# Designing a minibinder against RsfS

A tryptophan rises from a strand of the ribosomal silencing factor RsfS of Thermovirga, at a site made of strands, loops and a short helical stretch. Here a 67-residue minibinder is modelled against that site. Every structure and outcome below comes from computational prediction, with no measurement of binding behind it.

Target sequence: MSITENSEVSRIVSTLIDKQGEDLVVIDLSSKSYLADFFVLATANSDVHKDTLVEYTKDLLEEMGMTYRVEGESTSNWVLIDAGIIVVHIFSRQGRDFYRLENLWSSCPIHHFSDPV

Starting binder: SEEELSEEEREELLRRVEVLVRVVREDFPPGSIMRRVLLAGLRVIKENYNPDGVQTAVDQIIGLLSQ

This is the structural model for those sequences.
Amino acid sequence: MSITENSEVSRIVSTLIDKQGEDLVVIDLSSKSYLADFFVLATANSDVHKDTLVEYTKDLLEEMGMTYRVEGESTSNWVLIDAGIIVVHIFSRQGRDFYRLENLWSSCPIHHFSDPV
Amino acid sequence: SEEELSEEEREELLRRVEVLVRVVREDFPPGSIMRRVLLAGLRVIKENYNPDGVQTAVDQIIGLLSQ
């Protein structure tokens, strides 16, 4: 299933963009890994913004009837929300630059999203 | 695609692999999802880059982390 055909991924991306998440990226891992089909990456500009993006993501997953687990939620540079076939990664700027997670998966299809209008 | 790495790209890849191995060992306990994400990414790097020195080093590091 392509990124444009997955309604859950599309809704998560739209929510993160609407809430001013930066550097939105979706990685299609389905041909390379059994961890998930998609990673959604976003960057926050402050701890409060990171917490806000995390909470909106949790609320949306619950609305869609998806179960999830969260790691790194306290003051870490990386919060991971594992919803099974979709894993959402919310970074501080420092965490995004340190981990460069998308570079590990550069052989997979990667879709970059613009900032909100 | 799977292209040959330049010497500069290879050195940067090895440096990043070493940093991530240390982070996984020190900061992420066995069983954490973050640890599994990092290890899976390192495995994808191994499978898609084939310069001799890089692939061997990545294999050794991933093997150590998988124990």

All mutations are in the binder. Each variant is made from, and compared with, the parent sequence, meaning the best design so far.

## Helix 2 and the target's strands

Problem: Binder M34 lies against target E71, W78, V79 and L80, with a backbone hydrogen bond to E71. What does M34->L do?

Solution: The modelled interface deteriorates sharply, and the binder can no longer be placed reliably. Leucine is also hydrophobic, but its shorter, branched shape probably cannot follow the path of the flexible methionine.

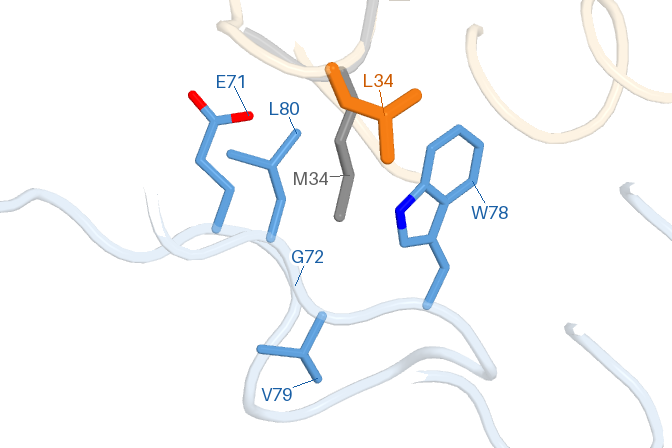
M34->L near target E71, W78, V79 and L80, with the old side chain gray, the new one orange and target residues blue. Only one of the repeated predictions is pictured each time, with dashes for its possible hydrogen bonds; some don't hold up in repeat predictions, and the text doesn't count them.

Problem: Binder I33 touches target R69, E71, L80 and D82. How does I33->F fare?

Solution: The modelled interface holds level, so isoleucine stays. Phenylalanine keeps the backbone hydrogen bond to target E71 and rests on L35, L80, D82 and V87, apparently an even exchange of contacts.

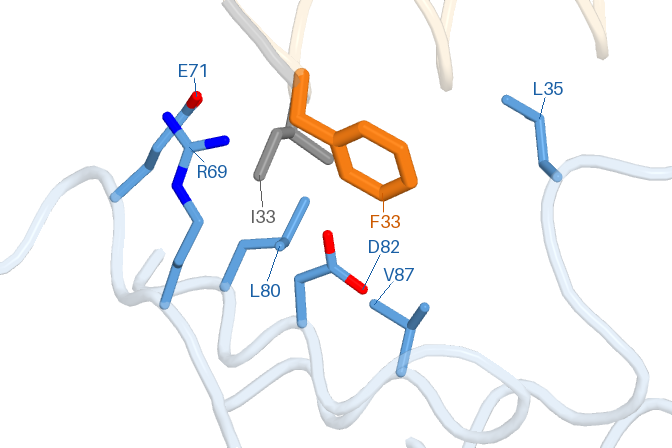
I33->F among target L35, R69, E71, L80, D82 and V87.

## Helix 1 and the periphery

Problem: Binder L20 leans on target L104. What follows from L20->A?

Solution: The modelled interface improves, and A20 enters the parent sequence. It meets target Y99, while binder L13 gains N103 and L104 and binder E12 loses its salt bridge to R100. The smaller side chain may let helix 1 settle differently.

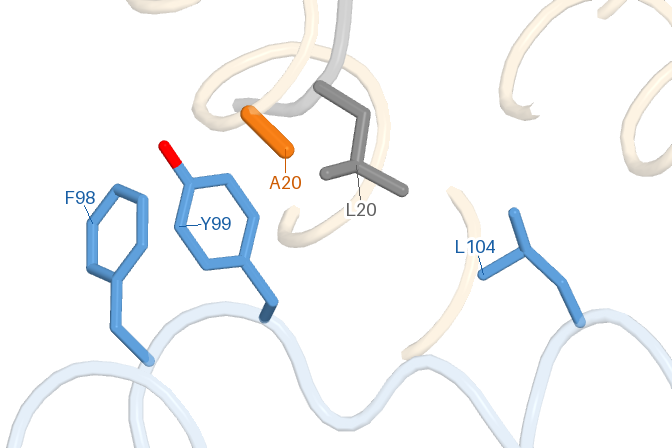
L20->A beside target F98, Y99 and L104.

Problem: Binder R16 touches target R100 and hydrogen-bonds to the D97 backbone. Binder V24 meets target Y99, E47 grazes target K32, and Y49 has no lasting partner. What do R16->L, V24->A, E47->R and Y49->D do together?

Solution: The modelled interface is essentially unchanged, and none is kept. L16 reaches target L104 and R47 bonds to the target's K32 backbone, but A24 and D49 make no stable contact. Gains and losses may cancel.

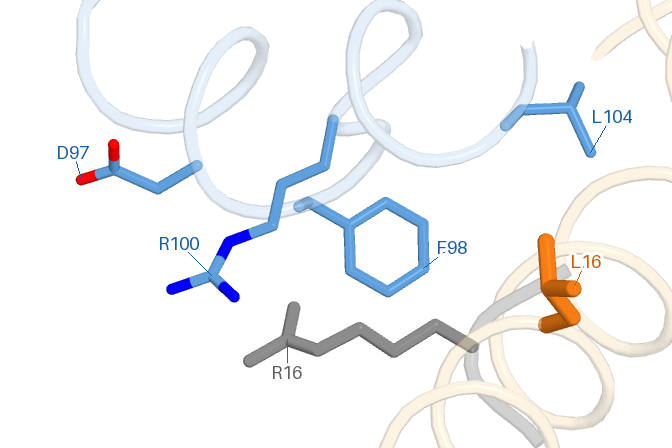
R16->L near target D97, F98, R100 and L104.

Problem: Binder L5 brushes target S106, while binder E3 and L39 have no regular contact. What comes of E3->G, L5->M and L39->K?

Solution: All three are carried forward, because the modelled interface improves. M5 still only brushes S106 and the others gain no partner, so the contacts do not explain the result.

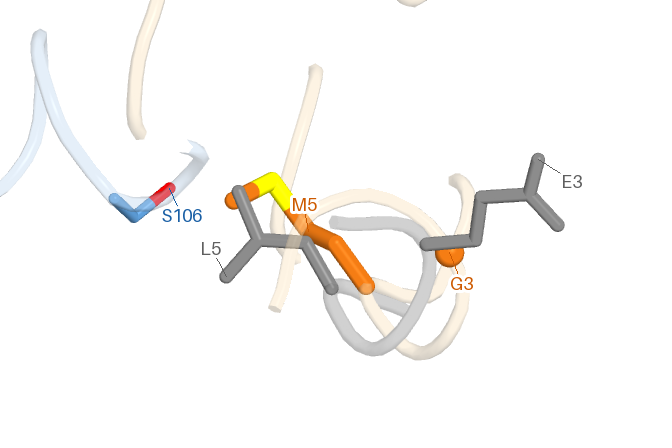
L5->M and E3->G, with target S106.

## Around the target's aromatic residues

Problem: Binder L38 rests on target W78. Does L38->M make a difference?

Solution: The modelled interface stays much the same, and leucine remains. Methionine keeps W78 and adds target L104, suggesting that either hydrophobic side chain serves.

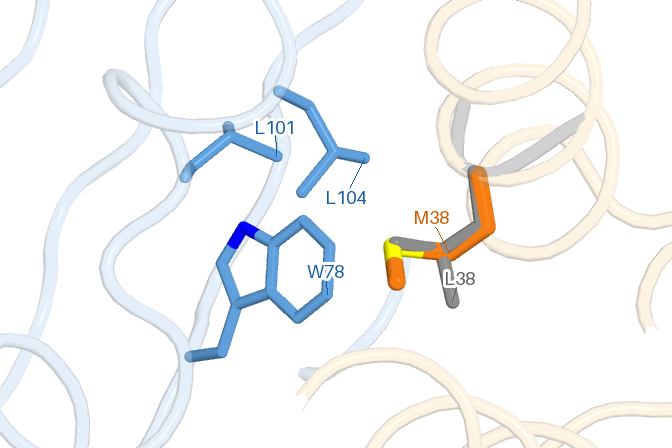
L38->M beside target W78, L101 and L104.

Problem: Binder V19 sits against target F98. What happens with V19->W?

Solution: The modelled interface deteriorates greatly. Tryptophan still meets F98, as binder A20 now does, but binder F28 loses target G72. The bulky ring may shift how the binder sits.

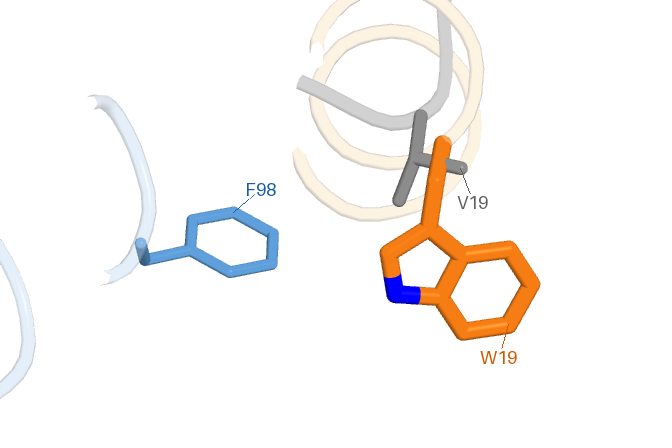
V19->W next to target F98.

Problem: Binder R16 lies against target R100, positive charge beside positive charge. What does R16->F bring?

Solution: Here the modelled interface deteriorates. F16 finds target L104 and new polar contacts form nearby, but binder L13, V17 and A20 lose target N103, L104 and Y99, respectively. Disturbed packing may outweigh any relief from repulsion.

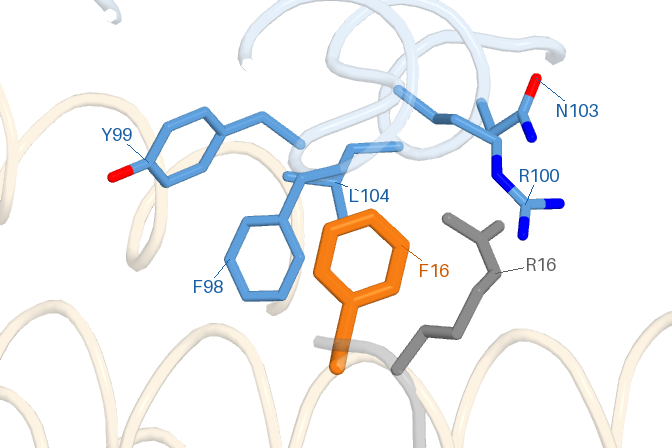
R16->F among target F98, Y99, R100, N103 and L104.

Problem: With binder L38 still on target W78, how does L38->Q fare?

Solution: The modelled interface deteriorates severely. Glutamine only skims target W78 and L104. Since methionine is tolerated, the likely cause is a polar amide in a hydrophobic setting.

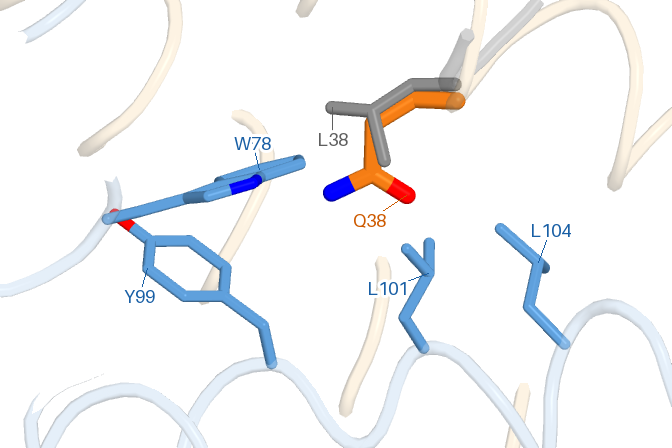
L38->Q near target W78, Y99, L101 and L104.

Problem: Binder E2 touches target S107, I33 contacts target R69, E71, L80 and D82, and G41 grazes target L104 and W105. What follows from E2->T, I33->R and G41->W?

Solution: The modelled interface deteriorates so far that no dependable binding arrangement emerges. Tryptophan may not fit where glycine sits, or arginine may suit its partly hydrophobic surroundings poorly, but the effects cannot be separated.

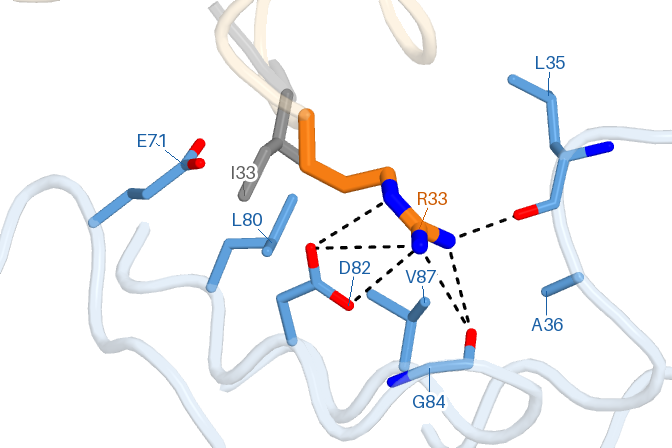
I33->R among target L35, E71, L80, D82 and V87.

## The rim near target R100 and K32

Problem: The parent sequence still sets binder R16 against target R100. What does R16->D do?

Solution: The modelled interface improves, and D16 is adopted. It forms a salt bridge with R100, while binder L13 gains R100 and binder L42 gains target L104. Turning repulsion into attraction probably supplies what leucine and phenylalanine cannot.

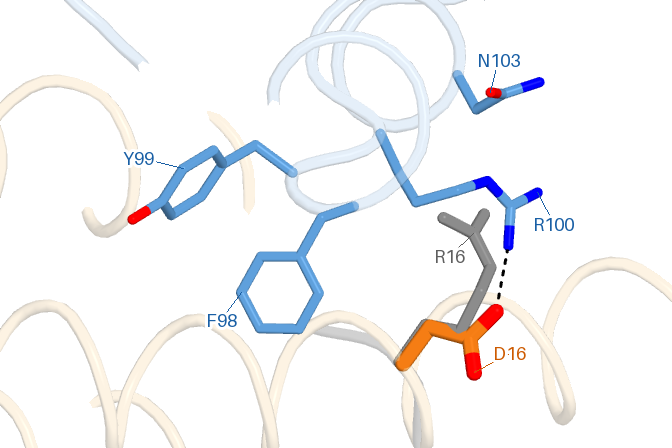
R16->D beside target F98, Y99, R100 and N103.

Problem: Binder V44 touches target K32 and W105, while binder E2, D27 and G63 currently lack stable partners. What comes of E2->P, D27->L, V44->L and G63->A?

Solution: With these four, the modelled interface improves, and all join the parent sequence. L44 keeps the same partners, P2 grazes target S106, and the others stay out of contact. Fuller packing or steadier helices could contribute, but no single mutation can be credited.

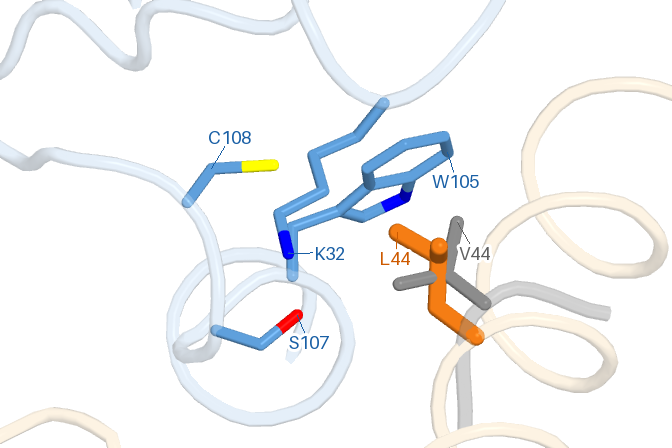
V44->L near target K32, W105, S107 and C108.

Problem: Binder D16 pairs with target R100. What is the effect of D16->G?

Solution: The modelled interface deteriorates. Glycine holds no contact, and binder L13 also leaves R100. The lost salt bridge is a likely cause, perhaps along with glycine's tendency to loosen helices.

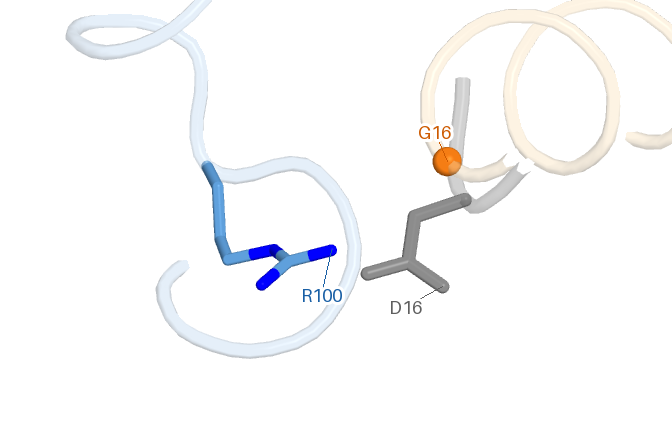
D16->G next to target R100.

## The edge near target E71 and D82

Problem: Binder I33 contacts target E71, L80 and D82, whereas binder R10 and R43 have no lasting partners. How do R10->A, I33->T and R43->E fare?

Solution: Little changes in the quality of the modelled interface, and the parent sequence stands. T33 keeps L80, D82 and the backbone bond to E71, and adds a hydrogen bond to D82. A10 and E43 remain unengaged.

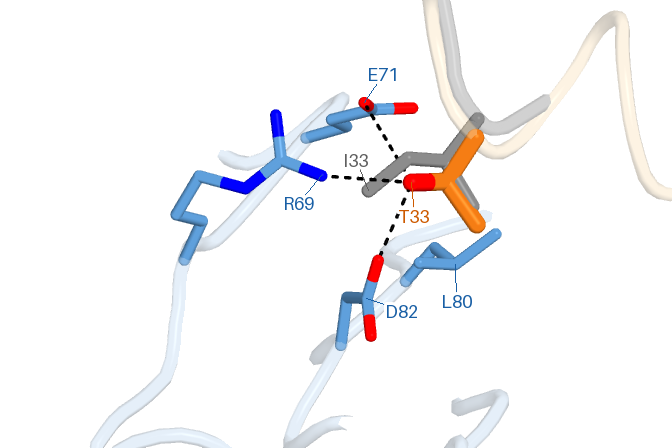
I33->T among target R69, E71, L80 and D82.

Problem: What does I33->T do alone, starting from the same contacts with target E71, L80 and D82?

Solution: Again the modelled interface holds level, and isoleucine stays. The hydrogen bond to D82 reappears, plausibly offsetting lost packing against E71.

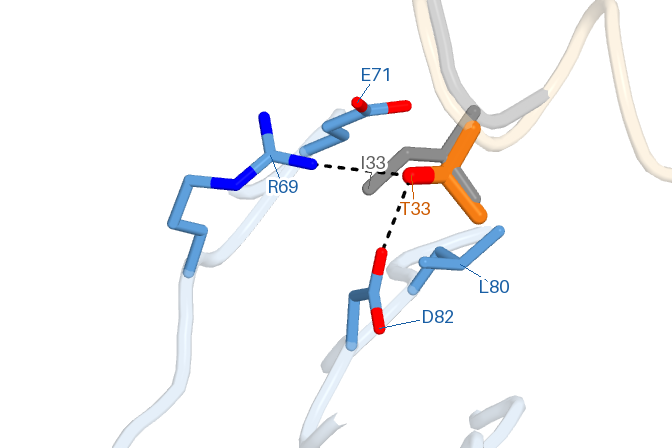
I33->T alone, with target R69, E71, L80 and D82.

Problem: Binder P2 grazes target S106, A20 meets target F98 and Y99, F28 covers target E71 and G72, and I33 has the partners above. What happens with P2->N, A20->P, F28->A and I33->T?

Solution: The modelled interface deteriorates markedly. N2 and A28 lose contact, P20 keeps its partners, and T33 hydrogen-bonds to target E71 and D82. Because I33->T alone is neutral, suspicion falls mainly on the missing aromatic ring and the proline within helix 1.

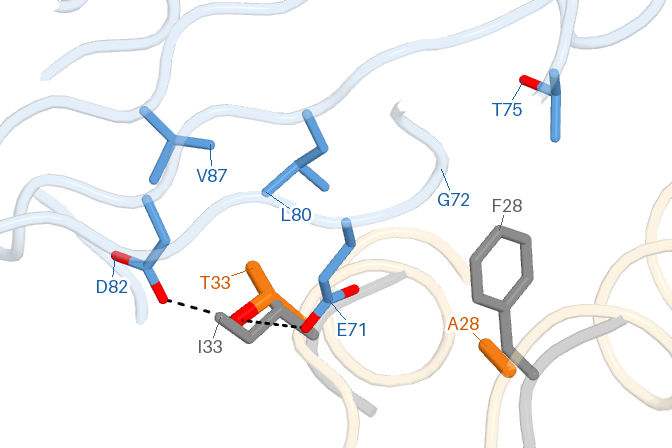
I33->T and F28->A near target E71, G72, T75, L80 and D82.

## The flanks of the binder's helices

Problem: Binder E12 lightly touches target R100, binder S32 grazes target E71, and binder L42 rests on target L104. What do E12->W, S32->N and L42->A do?

Solution: Together they make the modelled interface deteriorate steeply. W12 has no stable partner and A42 scarcely reaches L104, although N32 gains a backbone hydrogen bond to E71. Lost hydrophobic packing is one possible cause, untested on its own.

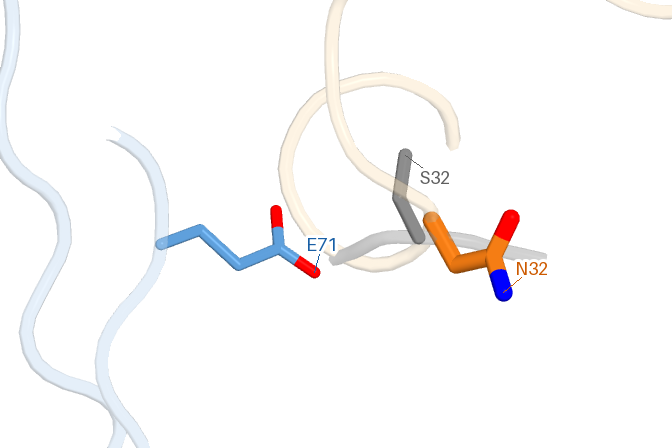
S32->N beside target E71.

Problem: Binder R36 just reaches target L35. How does R36->K fare?

Solution: The modelled interface is about as good as before, so arginine stays. Lysine keeps both the charge and the faint contact, which probably explains the tie.

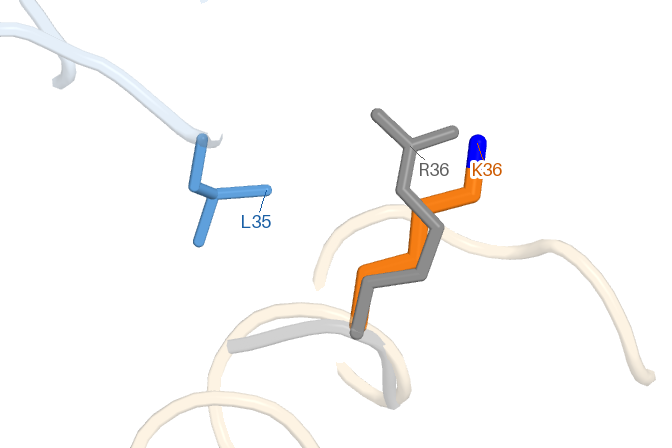
R36->K next to target L35.

Problem: Binder L13 lies against target R100 and N103. What follows from L13->S?

Solution: The modelled interface deteriorates. Serine loses both contacts, probably because it is too short to reach them.

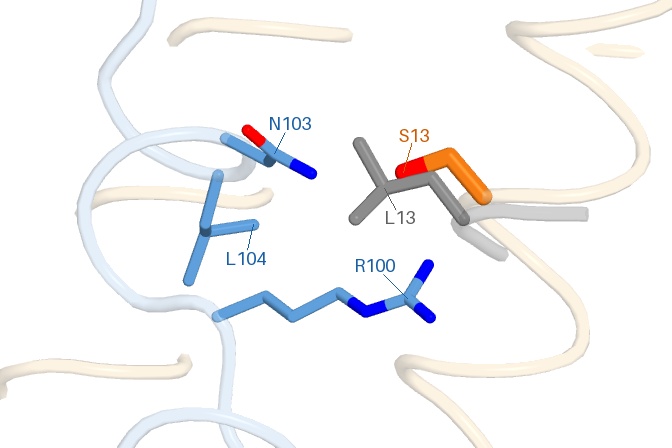
L13->S near target R100, N103 and L104.

## The whole interface

The best design carries E2->P, E3->G, L5->M, R16->D, L20->A, D27->L, L39->K, V44->L and G63->A. Its interface is predicted with confidence and is far better than the starting one.

Best sequence: SPGEMSEEEREELLRDVEVAVRVVRELFPPGSIMRRVLKAGLRLIKENYNPDGVQTAVDQIIALLSQ

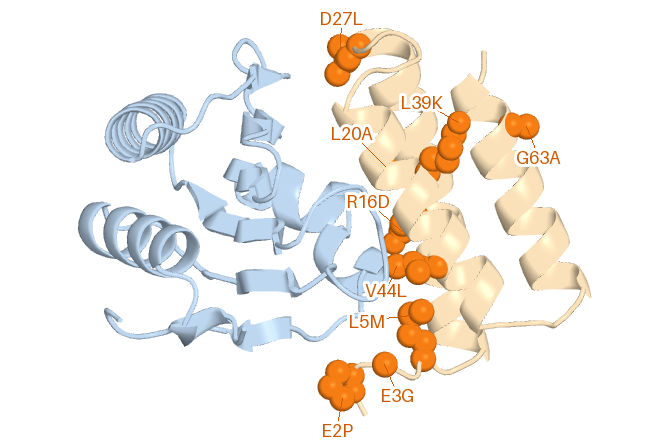
The final complex, with the target pale blue, the binder pale orange and side chains that differ from the start as orange spheres.

The predictions favor a hydrophobic center around target W78, formed by binder M34, V37 and L38. Position 34 prefers methionine to leucine, while 38 accepts either but not glutamine. Binder 33 is more permissive, taking isoleucine, phenylalanine or threonine while keeping its backbone bond to target E71.

On helix 1, they favor compact V19 and A20 against target F98 and Y99, aspartate at 16 opposite target R100, and leucine at 13. The best design also sets F28 on target E71 and G72, L42 on target L104 and L44 on target W105, though these positions are tested only in combination. The models argue against tryptophan at 19, phenylalanine or glycine at 16, serine at 13, and a positive charge facing target R100.